An antibody binding this site faces a mixed chemical problem: aromatic and aliphatic side chains lie among both acidic and basic ones, so it must cover greasy surface without stranding a charge or a polar group. The target is an HNH endonuclease signature motif containing protein from Enterobacteriaceae.

Target sequence: MTKTQIELEEVRDRLTICSGYEWEIYPKNNRYIVSEYGEIYTTIGKGRILKPSVMKSGYIRYNLENGHEYIHRIVSFTFWGDQTEDGLEVDHIDRNKSNNHYTNLRWVTRKENCNNRGRRSKK

Starting antibody Fv: VH: EVQLVESGGGLVQPGGSLRLSCAASGFTFDDYYMHWVRQAPGKGLEWVAYINPDDGSTSYADSVKGRFTISADTSKNTAYLQMNSLRAEDTAVYYCARSLDDSPYFFAYWGQGTLVTVSS VL: DIQMTQSPSSLSASVGDRVTITCRASQSVYYYLAWYQQKPGKAPKLLIYSVRHLYSGVPSRFSGSRSGTDFTLTISSLQPEDFATYYCQQQYNILRPATFGQGTKVEIK

Backbone model:
């Protein structure tokens, strides 16, 4: 059964209180709740934290109800909105593909993304 | 230490032109977006424009589009705001600001501002 | 353009008071939200970026939160140096204009 919006918001709020950091309902599918660090809670059934897959490329991917998606895209859609229609791509600011905290992700032009490929991050 | 110093403000007649400069030091200039933000006397803040010095991309507020041009000279670590067809409502203190990191968001460093007065 | 509406426009408070300032976006800006402090004759200072992350050197009495399109800046115990004007600011997309709220002036009671 599909949970109501109120029930989903209550789960999100409980996750935020218990963890001490932000969780938000995934805008592409409200059956998932996404943490600021890139954890995913499914509200399907009794609910649970999903396990990711680490790809050979170093990117982290999840198997969602309607297929696979990379966590940097999931986090960016959730905390930064979907900007693909403007031709933008998601970039890891520090170039660490395992750091999917939303403050390490940004929407950039394809040209900017290619330029960052060889650049050093701050630090 | 990061420093931003604006210059070029002054009194100008409506329809006139003025070029502001923002001299930057203490960081790798090409790595950060540079912004102009203005504040009319007794009023709030209004974003004006940004430039990414790395690739030259720019964006402008609707209120200045077509009249103002932001540019950068990376050899001088300086951003510029060319202001043409000035109007009385352009009267403000103009701040330059640098982004927090190499993303364009959030203005971590600000200059002291330079006053532009557009009056007949 | 996304409009940011701050409330209140001004408030009077005493040292030690809990102060809350709100900012409402005309549409979702997700986490593209920062707070700035400005004292008279001075440039703004970044306080909080990405809704709730304190900028370097900002005291922990400042905090930020989000509920949908409503954003809150809280000062848990007002100090003498906190009397200033506060602005929220968004930039939802690098291809679109950034906008600021109108400001909230915090004055000594």
């Amino acid at each position: 059964m599909t949970k109501t919006q109120i029930e989903l918001e209550e789960v999100r709020d409980r996750l935020t209180i218990c963890s001490g950091y932000e969780w938000e309902i995934y805008p592409k599918n409200n059956r998932y709740i996404v943490s600021e660090y890139g954890e995913i809670y499914t509200t399907i059934g009794k609910g649970r934290i999903l396990k990711p897959s680490v790809m050979k490329s170093g990117y982290i991917r999840y198997n969602l109800e309607n297929g696979h998606e990379y966590i940097h895209r999931i986090v960016s859609f959730t905390f930064w909105g979907d900007q693909t229609e403007d031709g933008l791509e998601v970039d890891h600011i520090d170039r660490n593909k395992s750091n999917n905290h939303y403050t390490n992700l940004r929407w950039v032009t394809r040209k900017e993304n290619c330029n960052n490929r060889g650049r050093r991050s701050k630090k | 230490e990061v420093q931003l110093v604006e210059s070029g403000g002054g009194l100008v007649q409506p329809g006139g032109s003025l070029r502001l400069s923002c001299a930057a030091s203490g960081f790798t200039f090409d790595d950060y977006y540079m912004h102009w933000v203005r504040q009319a006397p007794g009023k709030g803040l209004e974003w004006v424009a940004y430039i990414n010095p790395d690739d030259g991309s720019t964006s402008y507020a609707d209120s200045v589009k077509g009249r103002f041009t932001i540019s950068a000279d990376t050899s001088k670590n300086t951003a510029y705001l060319q202001m043409n067809s000035l109007r009385a409502e352009d009267t403000a203190v103009y701040y330059c600001a640098r982004s927090l990191d190499d993303s364009p968001y959030f203005f971590a460093y600000w200059g002291q501002g330079t006053l532009v007065t557009v009056s007949s | 353009d996304i409009q940011m509406t701050q409330s209140p426009s001004s408030l009077s408070a005493s040292v030690g008071d809990r102060v809350t300032i709100t900012c409402r976006a005309s549409q979702s800006v997700y986490y593209y939200l920062a707070w700035y402090q400005q004292k008279p004759g001075k440039a703004p200072k970044l306080l909080i970026y990405s809704v709730r992350h304190l900028y370097s050197g900002v005291p922990s009495r400042f905090s930020g939160s989000r509920s949908g399109t409503d954003f809150t800046l809280t000062i848990s115990s007002l100090q003498p140096e906190d009397f200033a004007t506060y602005y929220c600011q968004q930039q939802y997309n690098i291809l679109r204009p950034a906008t600021f709220g109108q400001g909230t002036k915090v004055e000594i009671k």

All structures and outcomes here come from computational prediction, and none is measured. Numbering runs sequentially along each chain. Antibody residues are marked heavy or light, and unmarked residues belong to the target. Each design is compared with the parent, the best design so far.

## Design 1: Heavy 103, light 30 and 95

Carrying heavy serine 103 to asparagine, light tyrosine 30 to glutamate and light leucine 95 to methionine, the binder is predicted to attach far less firmly. In the parent, these positions rest against Arg106, the Phe79–Gly81 stretch, and Asp86 and Leu88, respectively. The new complex cannot be placed reliably, so the cause stays open.

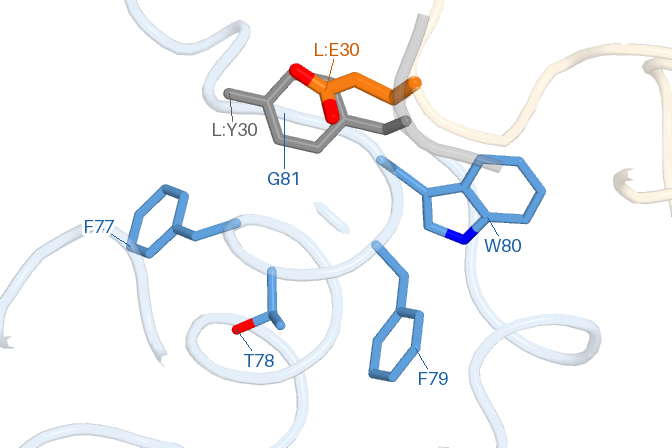
Light tyrosine 30 to glutamate near Phe79, Trp80 and Gly81, with the old side chain gray, the new one orange and target residues blue. Only one of the repeated predictions is pictured each time, with dashes for its possible hydrogen bonds; the text follows the consensus of the predictions, so the two can differ.

## Design 2: Light 31

Here's my read on light tyrosine 31 to phenylalanine: probably a loss in predicted affinity. The tyrosine in CDR-L1 hydrogen-bonds to Glu22 and Glu24 and lies against Phe79, Trp80 and Tyr102. Phenylalanine lacks the hydroxyl, but the modeled arrangement is too uncertain to blame those bonds.

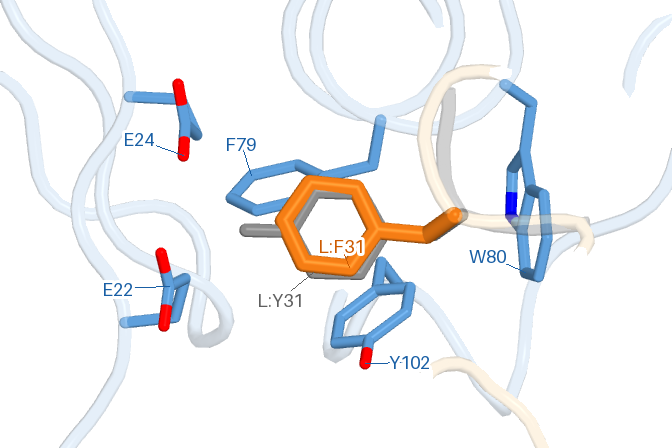
Light tyrosine 31 to phenylalanine, with Glu22, Glu24, Phe79 and Trp80.

## Design 3: Light 52, 92 and 96

What is modeled here is light arginine 52 to histidine, light tyrosine 92 to serine and light arginine 96 to tyrosine, and the set appears to impair binding severely. In the parent, light Arg52 forms a salt bridge with Glu36, the light Tyr92 backbone bonds to Gln83, and light Arg96 grazes Asp86. Removing positive charge near acids may hurt, but no dependable structure emerges to check this.

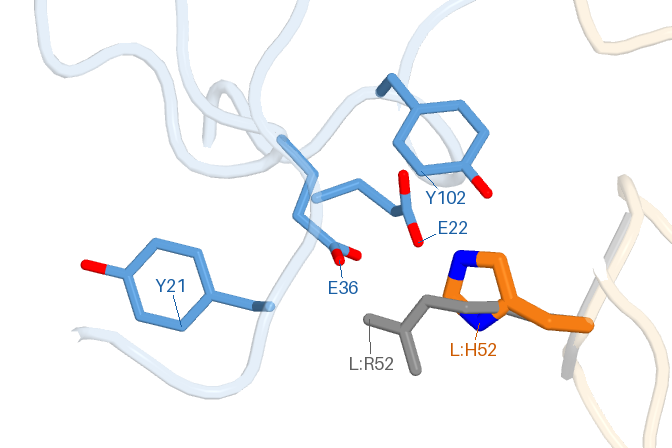
Light arginine 52 to histidine, with Glu22, Glu36 and Tyr102.

## Design 4: Light 32

Looking at light tyrosine 32 to serine, the predicted binding verdict is favorable. The tyrosine packs against Trp80 and hydrogen-bonds to its backbone and to Gln83. Serine keeps only the packing, and light Tyr31 loses touch with Trp80. Lost contacts do not explain a gain, though a small residue may relieve crowding. This design becomes the parent.

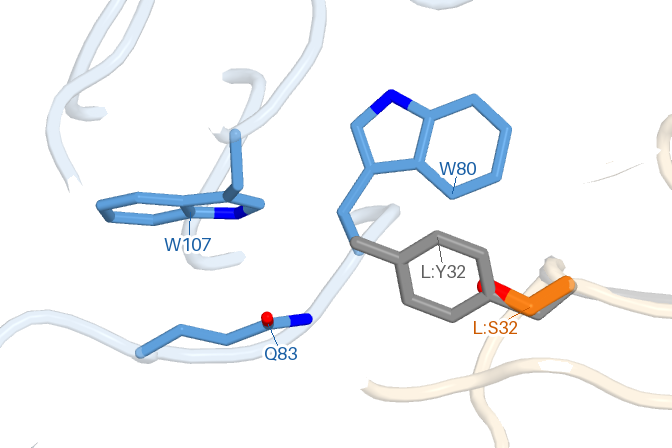
Light tyrosine 32 to serine, with Trp80, Gln83 and Trp107.

## Design 5: Light 92

Carrying light tyrosine 92 to glutamate, the binder is expected to attach about as firmly. This CDR-L3 position bonds to Gln83 through its backbone both before and after, which probably explains the tolerance. A salt bridge appears between heavy Asp102 and Arg120, without evident benefit. The parent stays.

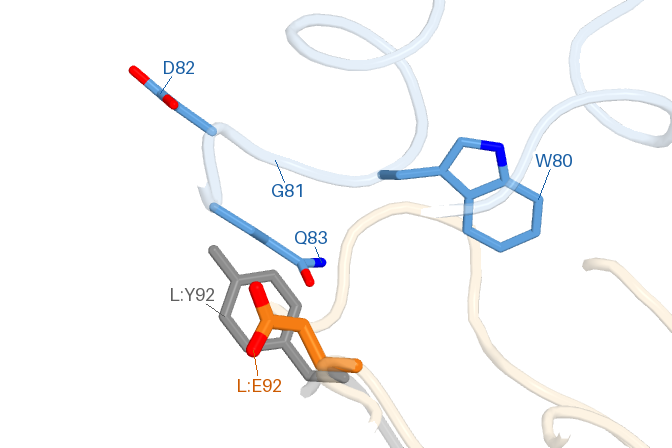
Light tyrosine 92 to glutamate, with Gly81, Asp82 and Gln83.

## Design 6: Heavy 101

My read on heavy aspartate 101 to methionine: probably no real difference in predicted affinity. The aspartate in CDR-H3 leans on Ile93, while methionine only brushes Ile93 and Thr103. A greasy side chain presumably earns little unless it is buried. The replacement is not kept.

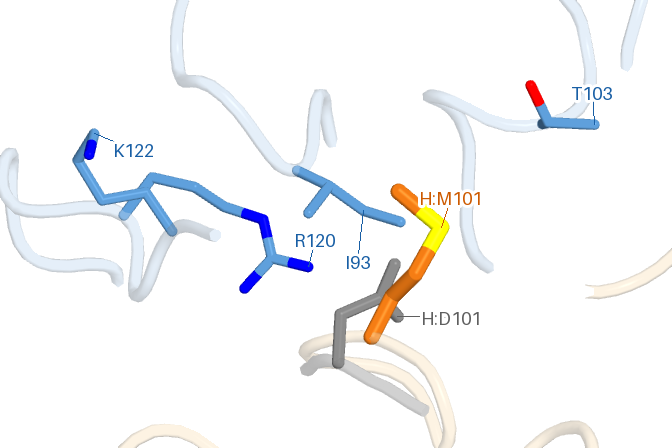
Heavy aspartate 101 to methionine, with Ile93 and Thr103.

## Design 7: Heavy 102

What is modeled in this case is heavy aspartate 102 to arginine, and it appears to enhance binding. The salt bridge to Arg106 goes, but the backbone bond to it survives. Arginine packs against Ile93 and hydrogen-bonds to the Ile93 backbone and to Asn116. Its reach seems to outweigh the repulsion expected from nearby Arg95, Arg106 and Arg119. This is the new parent.

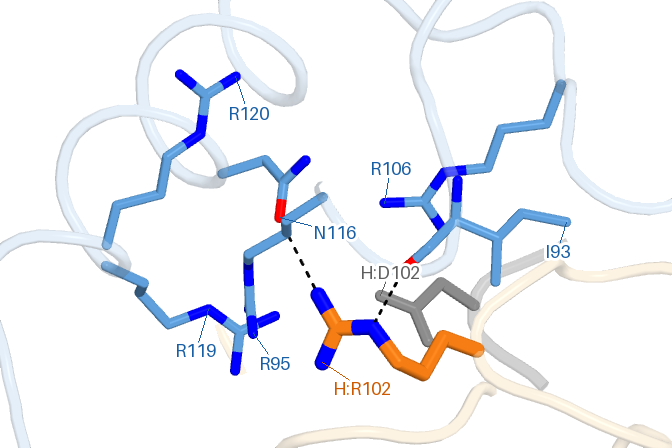
Heavy aspartate 102 to arginine, with Ile93, Arg95, Arg106, Asn116 and Arg119.

## Design 8: Heavy 55 and 106, light 30

Looking at heavy aspartate 55 to glutamate, heavy phenylalanine 106 to tyrosine and light tyrosine 30 to glutamine, the computed verdict is strongly unfavorable. Heavy 55 remains an acid close to Glu112. Heavy Tyr106 mostly leaves Trp80, and light Gln30 keeps Phe79 and Trp80 but loses Gly81. Poorer packing around Trp80 is a plausible cause, though the replacements cannot be separated.

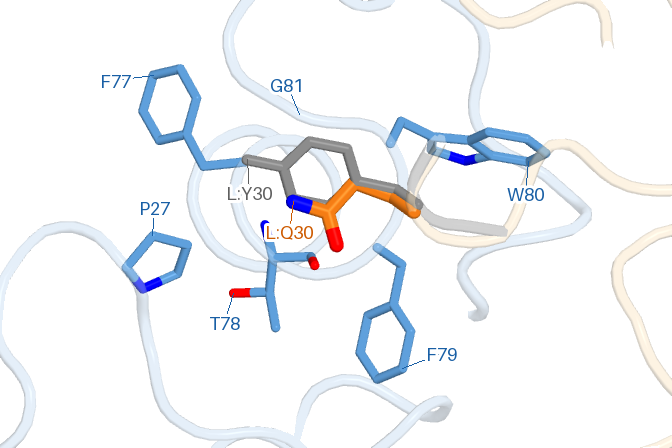
Light tyrosine 30 to glutamine, with Phe79, Trp80 and Gly81.

## Design 9: Light 31 revisited

Carrying light tyrosine 31 to phenylalanine, the current parent is predicted to attach with about equal firmness. The hydrogen bonds to Glu22 and Glu24 vanish, but the ring packs against both acids, Phe79 and Tyr102, and the backbone bond to Phe79 holds. Unlike in design 2, the replacement is tolerated, so its effect seems to depend on the background. The tyrosine stays.

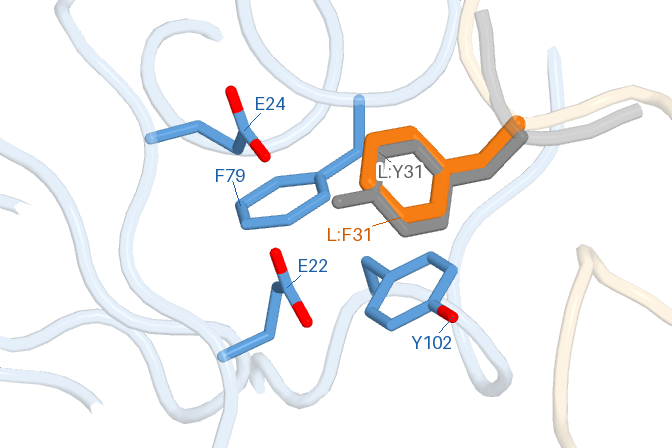
Light tyrosine 31 to phenylalanine, with Glu22, Glu24, Phe79 and Tyr102.

## Design 10: Heavy 102 revisited

Here's my read on heavy arginine 102 to glutamine: probably no real change in modeled affinity. Glutamine keeps the Ile93 packing and the backbone bond to Arg106. It sheds arginine's other hydrogen bonds along with the charge repulsion, and these may cancel. Positive charge thus looks unnecessary, although the parent keeps its arginine.

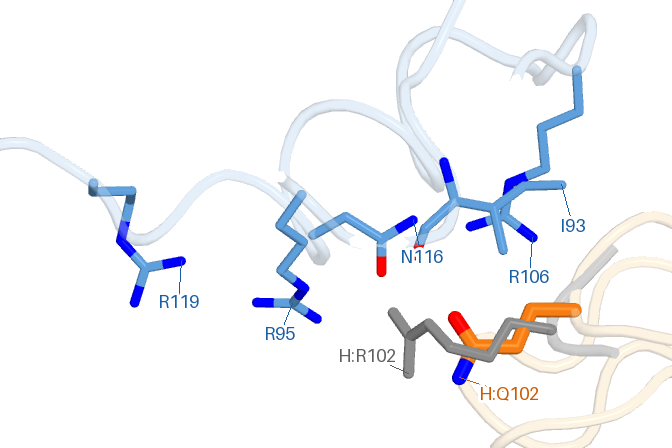
Heavy arginine 102 to glutamine, with Ile93, Arg106 and Asn116.

## Design 11: Light 30

The model here is light tyrosine 30 to glycine, and it appears to impair binding. The ring covers Phe79, Trp80 and Gly81, whereas glycine makes only faint contact with Phe79. Because the replacement comes alone, it suggests that covering this patch matters.

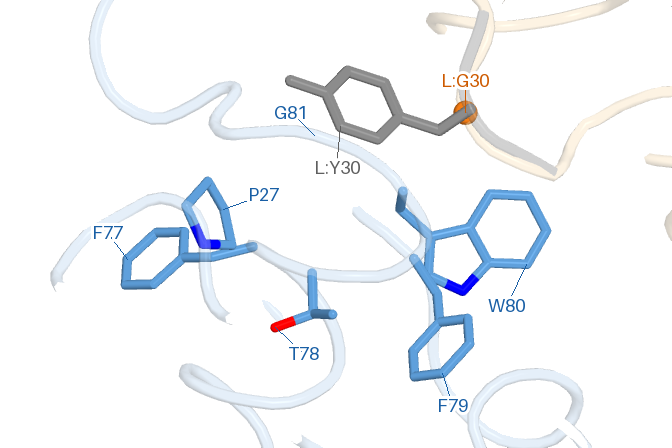
Light tyrosine 30 to glycine, with Phe79, Trp80 and Gly81.

## Design 12: Heavy 57 and 101, light 31

Looking at heavy serine 57 to threonine, heavy aspartate 101 to leucine and light tyrosine 31 to aspartate, the predicted verdict is unfavorable. Heavy Thr57 just reaches Glu112, and heavy Leu101 maintains contact with Ile93. Light Asp31 gains a hydrogen bond to Tyr102 but loses Glu22 and Glu24, which are poor neighbors for another acid. Heavy Arg102 also loses its bonds to Ile93 and Asn116, so the cost may be shared.

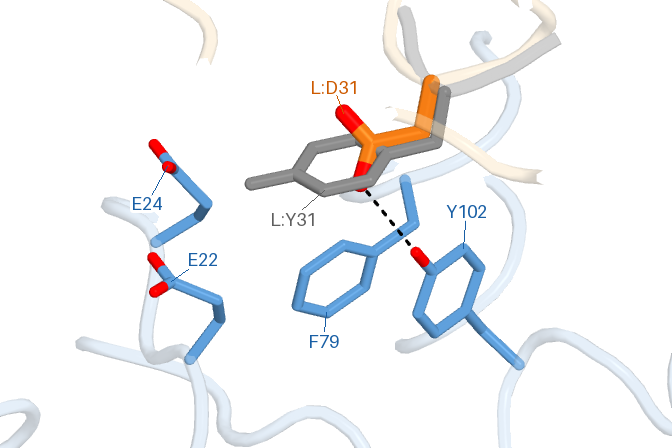
Light tyrosine 31 to aspartate, with Glu22, Glu24, Phe79 and Tyr102.

## Design 13: Heavy 54 and 103, light 29

Carrying heavy aspartate 54 to asparagine, heavy serine 103 to methionine and light valine 29 to isoleucine, the binder is predicted to attach more firmly. Heavy Asn54 gives up a salt bridge to Arg119, and light 29 makes no lasting contact either way. Heavy Ser103 touches Ile93 and Arg106, whereas methionine spans Trp80, Ile93 and Thr103. That nonpolar packing is an appealing explanation, but no design isolates it. All three replacements enter the parent.

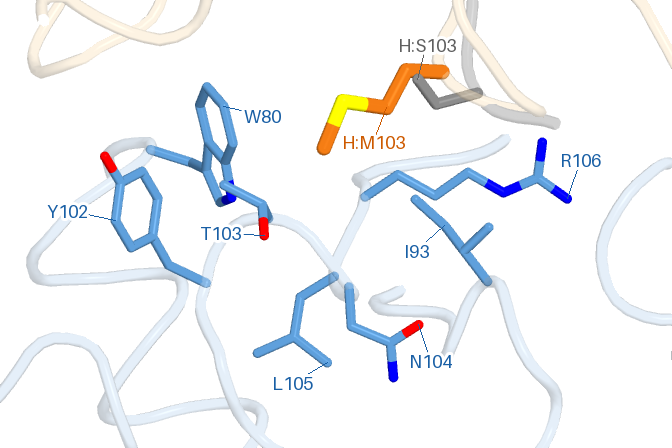
Heavy serine 103 to methionine, with Trp80, Ile93, Thr103 and Arg106.

## Design 14: Heavy 105, light 30 and 32

My read on heavy tyrosine 105 to asparagine, light tyrosine 30 to leucine and light serine 32 to arginine: probably a loss in computed affinity. Heavy Tyr105 packs against Trp80 and bonds to the Trp107 backbone, and asparagine does neither. Light Leu30 loses Gly81. Light Arg32 adds a bond to the Trp80 backbone, apparently too little to offset removing the rings, and its bulk may itself be unwelcome.

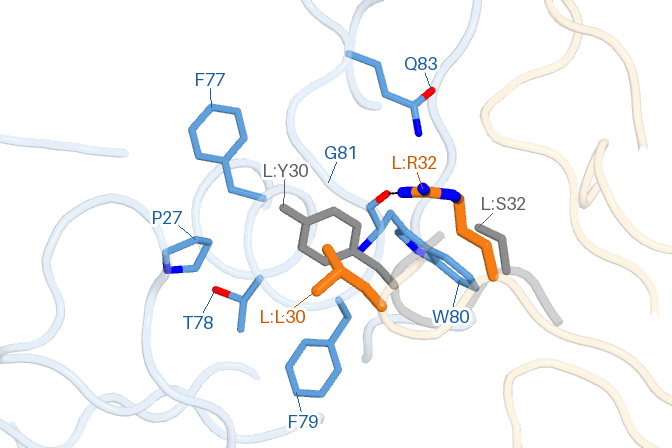
Light tyrosine 30 to leucine and light serine 32 to arginine, with Phe79, Trp80, Gly81 and Gln83.

## Design 15: Heavy 33 and 105, light 31

What is modeled here is heavy tyrosine 33 to arginine, heavy tyrosine 105 to histidine and light tyrosine 31 to leucine, and the set appears to leave binding unaffected. Heavy 33 trades a hydrogen bond to Glu112 for a salt bridge. Heavy His105 loses Trp107 but holds Trp80. Light Leu31 leaves the glutamates and packs against Phe79, Trp80 and Tyr102. Preserved packing may explain the tie, and the parent stays.

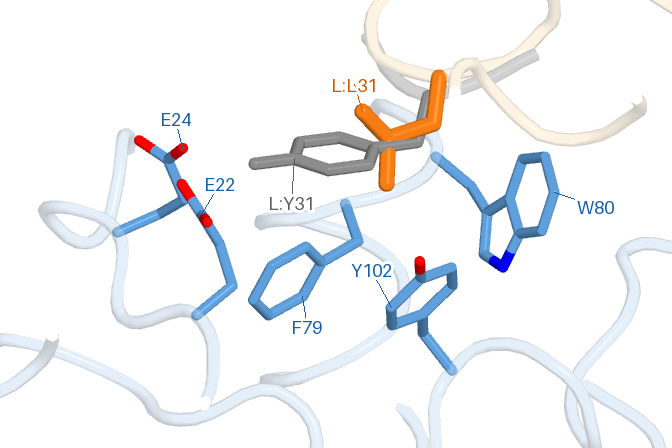
Light tyrosine 31 to leucine, with Phe79, Trp80 and Tyr102.

## Design 16: Heavy 30 and 106, light 31

Looking at heavy aspartate 30 to valine, heavy phenylalanine 106 to histidine and light tyrosine 31 to phenylalanine, the predicted verdict is neutral. Heavy 30 only skims Arg119 with either residue, and light Phe31 packs as in design 9. Heavy His106 loses Trp80 and heavy Tyr33 loses Glu112, so neither contact seems indispensable here. Nothing is carried forward.

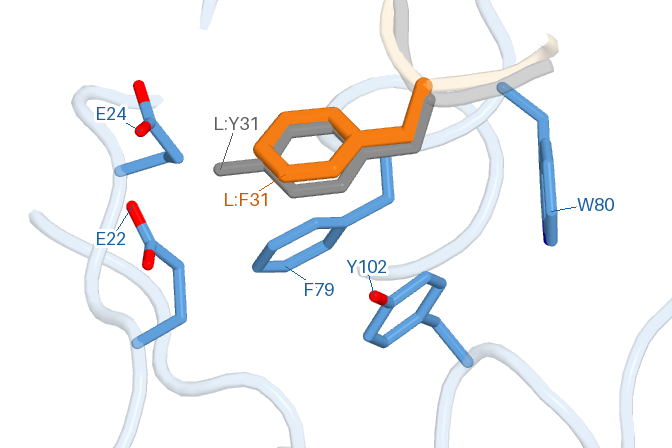
Light tyrosine 31 to phenylalanine, with Glu22, Glu24, Phe79 and Tyr102.

## What this target wants

The best is design 13, with a confidently modeled interface and predicted binding far better than the start. It carries heavy Asn54, Arg102 and Met103, and light Ile29 and Ser32.

Final sequence: VH: EVQLVESGGGLVQPGGSLRLSCAASGFTFDDYYMHWVRQAPGKGLEWVAYINPNDGSTSYADSVKGRFTISADTSKNTAYLQMNSLRAEDTAVYYCARSLDRMPYFFAYWGQGTLVTVSS VL: DIQMTQSPSSLSASVGDRVTITCRASQSIYYSLAWYQQKPGKAPKLLIYSVRHLYSGVPSRFSGSRSGTDFTLTISSLQPEDFATYYCQQQYNILRPATFGQGTKVEIK

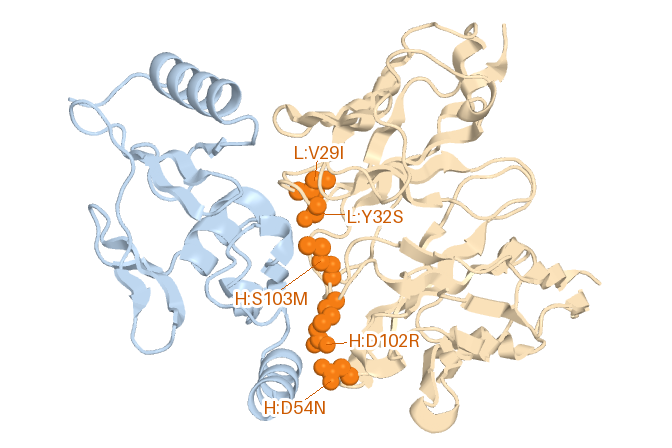
The whole final complex, target pale blue and binder pale orange, with side chains that differ from the start as orange spheres.

The predictions favor close packing around Phe79 and Trp80, with tyrosine at light 30 and a small residue at light 32. Light 31 suits a ring or a sizable nonpolar side chain that retains the backbone bond to Phe79. Judging from combined replacements only, heavy 105 prefers a ring and heavy 103 a flexible hydrophobe. At heavy 102, arginine or glutamine reaching Ile93 is favored over aspartate.

Around this core, light Arg52 and Arg66 pair with the Glu22, Glu24 and Glu36 cluster, heavy Asp31 with Arg119, and light Ile94 and Leu95 cover Leu88, although none is tested alone.

The predictions argue against stripping the ring from light 30 and, more tentatively, against an acid at light 31 or removing several rings around Trp80 together. They also caution against valuing a bond for its own sake, since every improvement here gives up a hydrogen bond or salt bridge.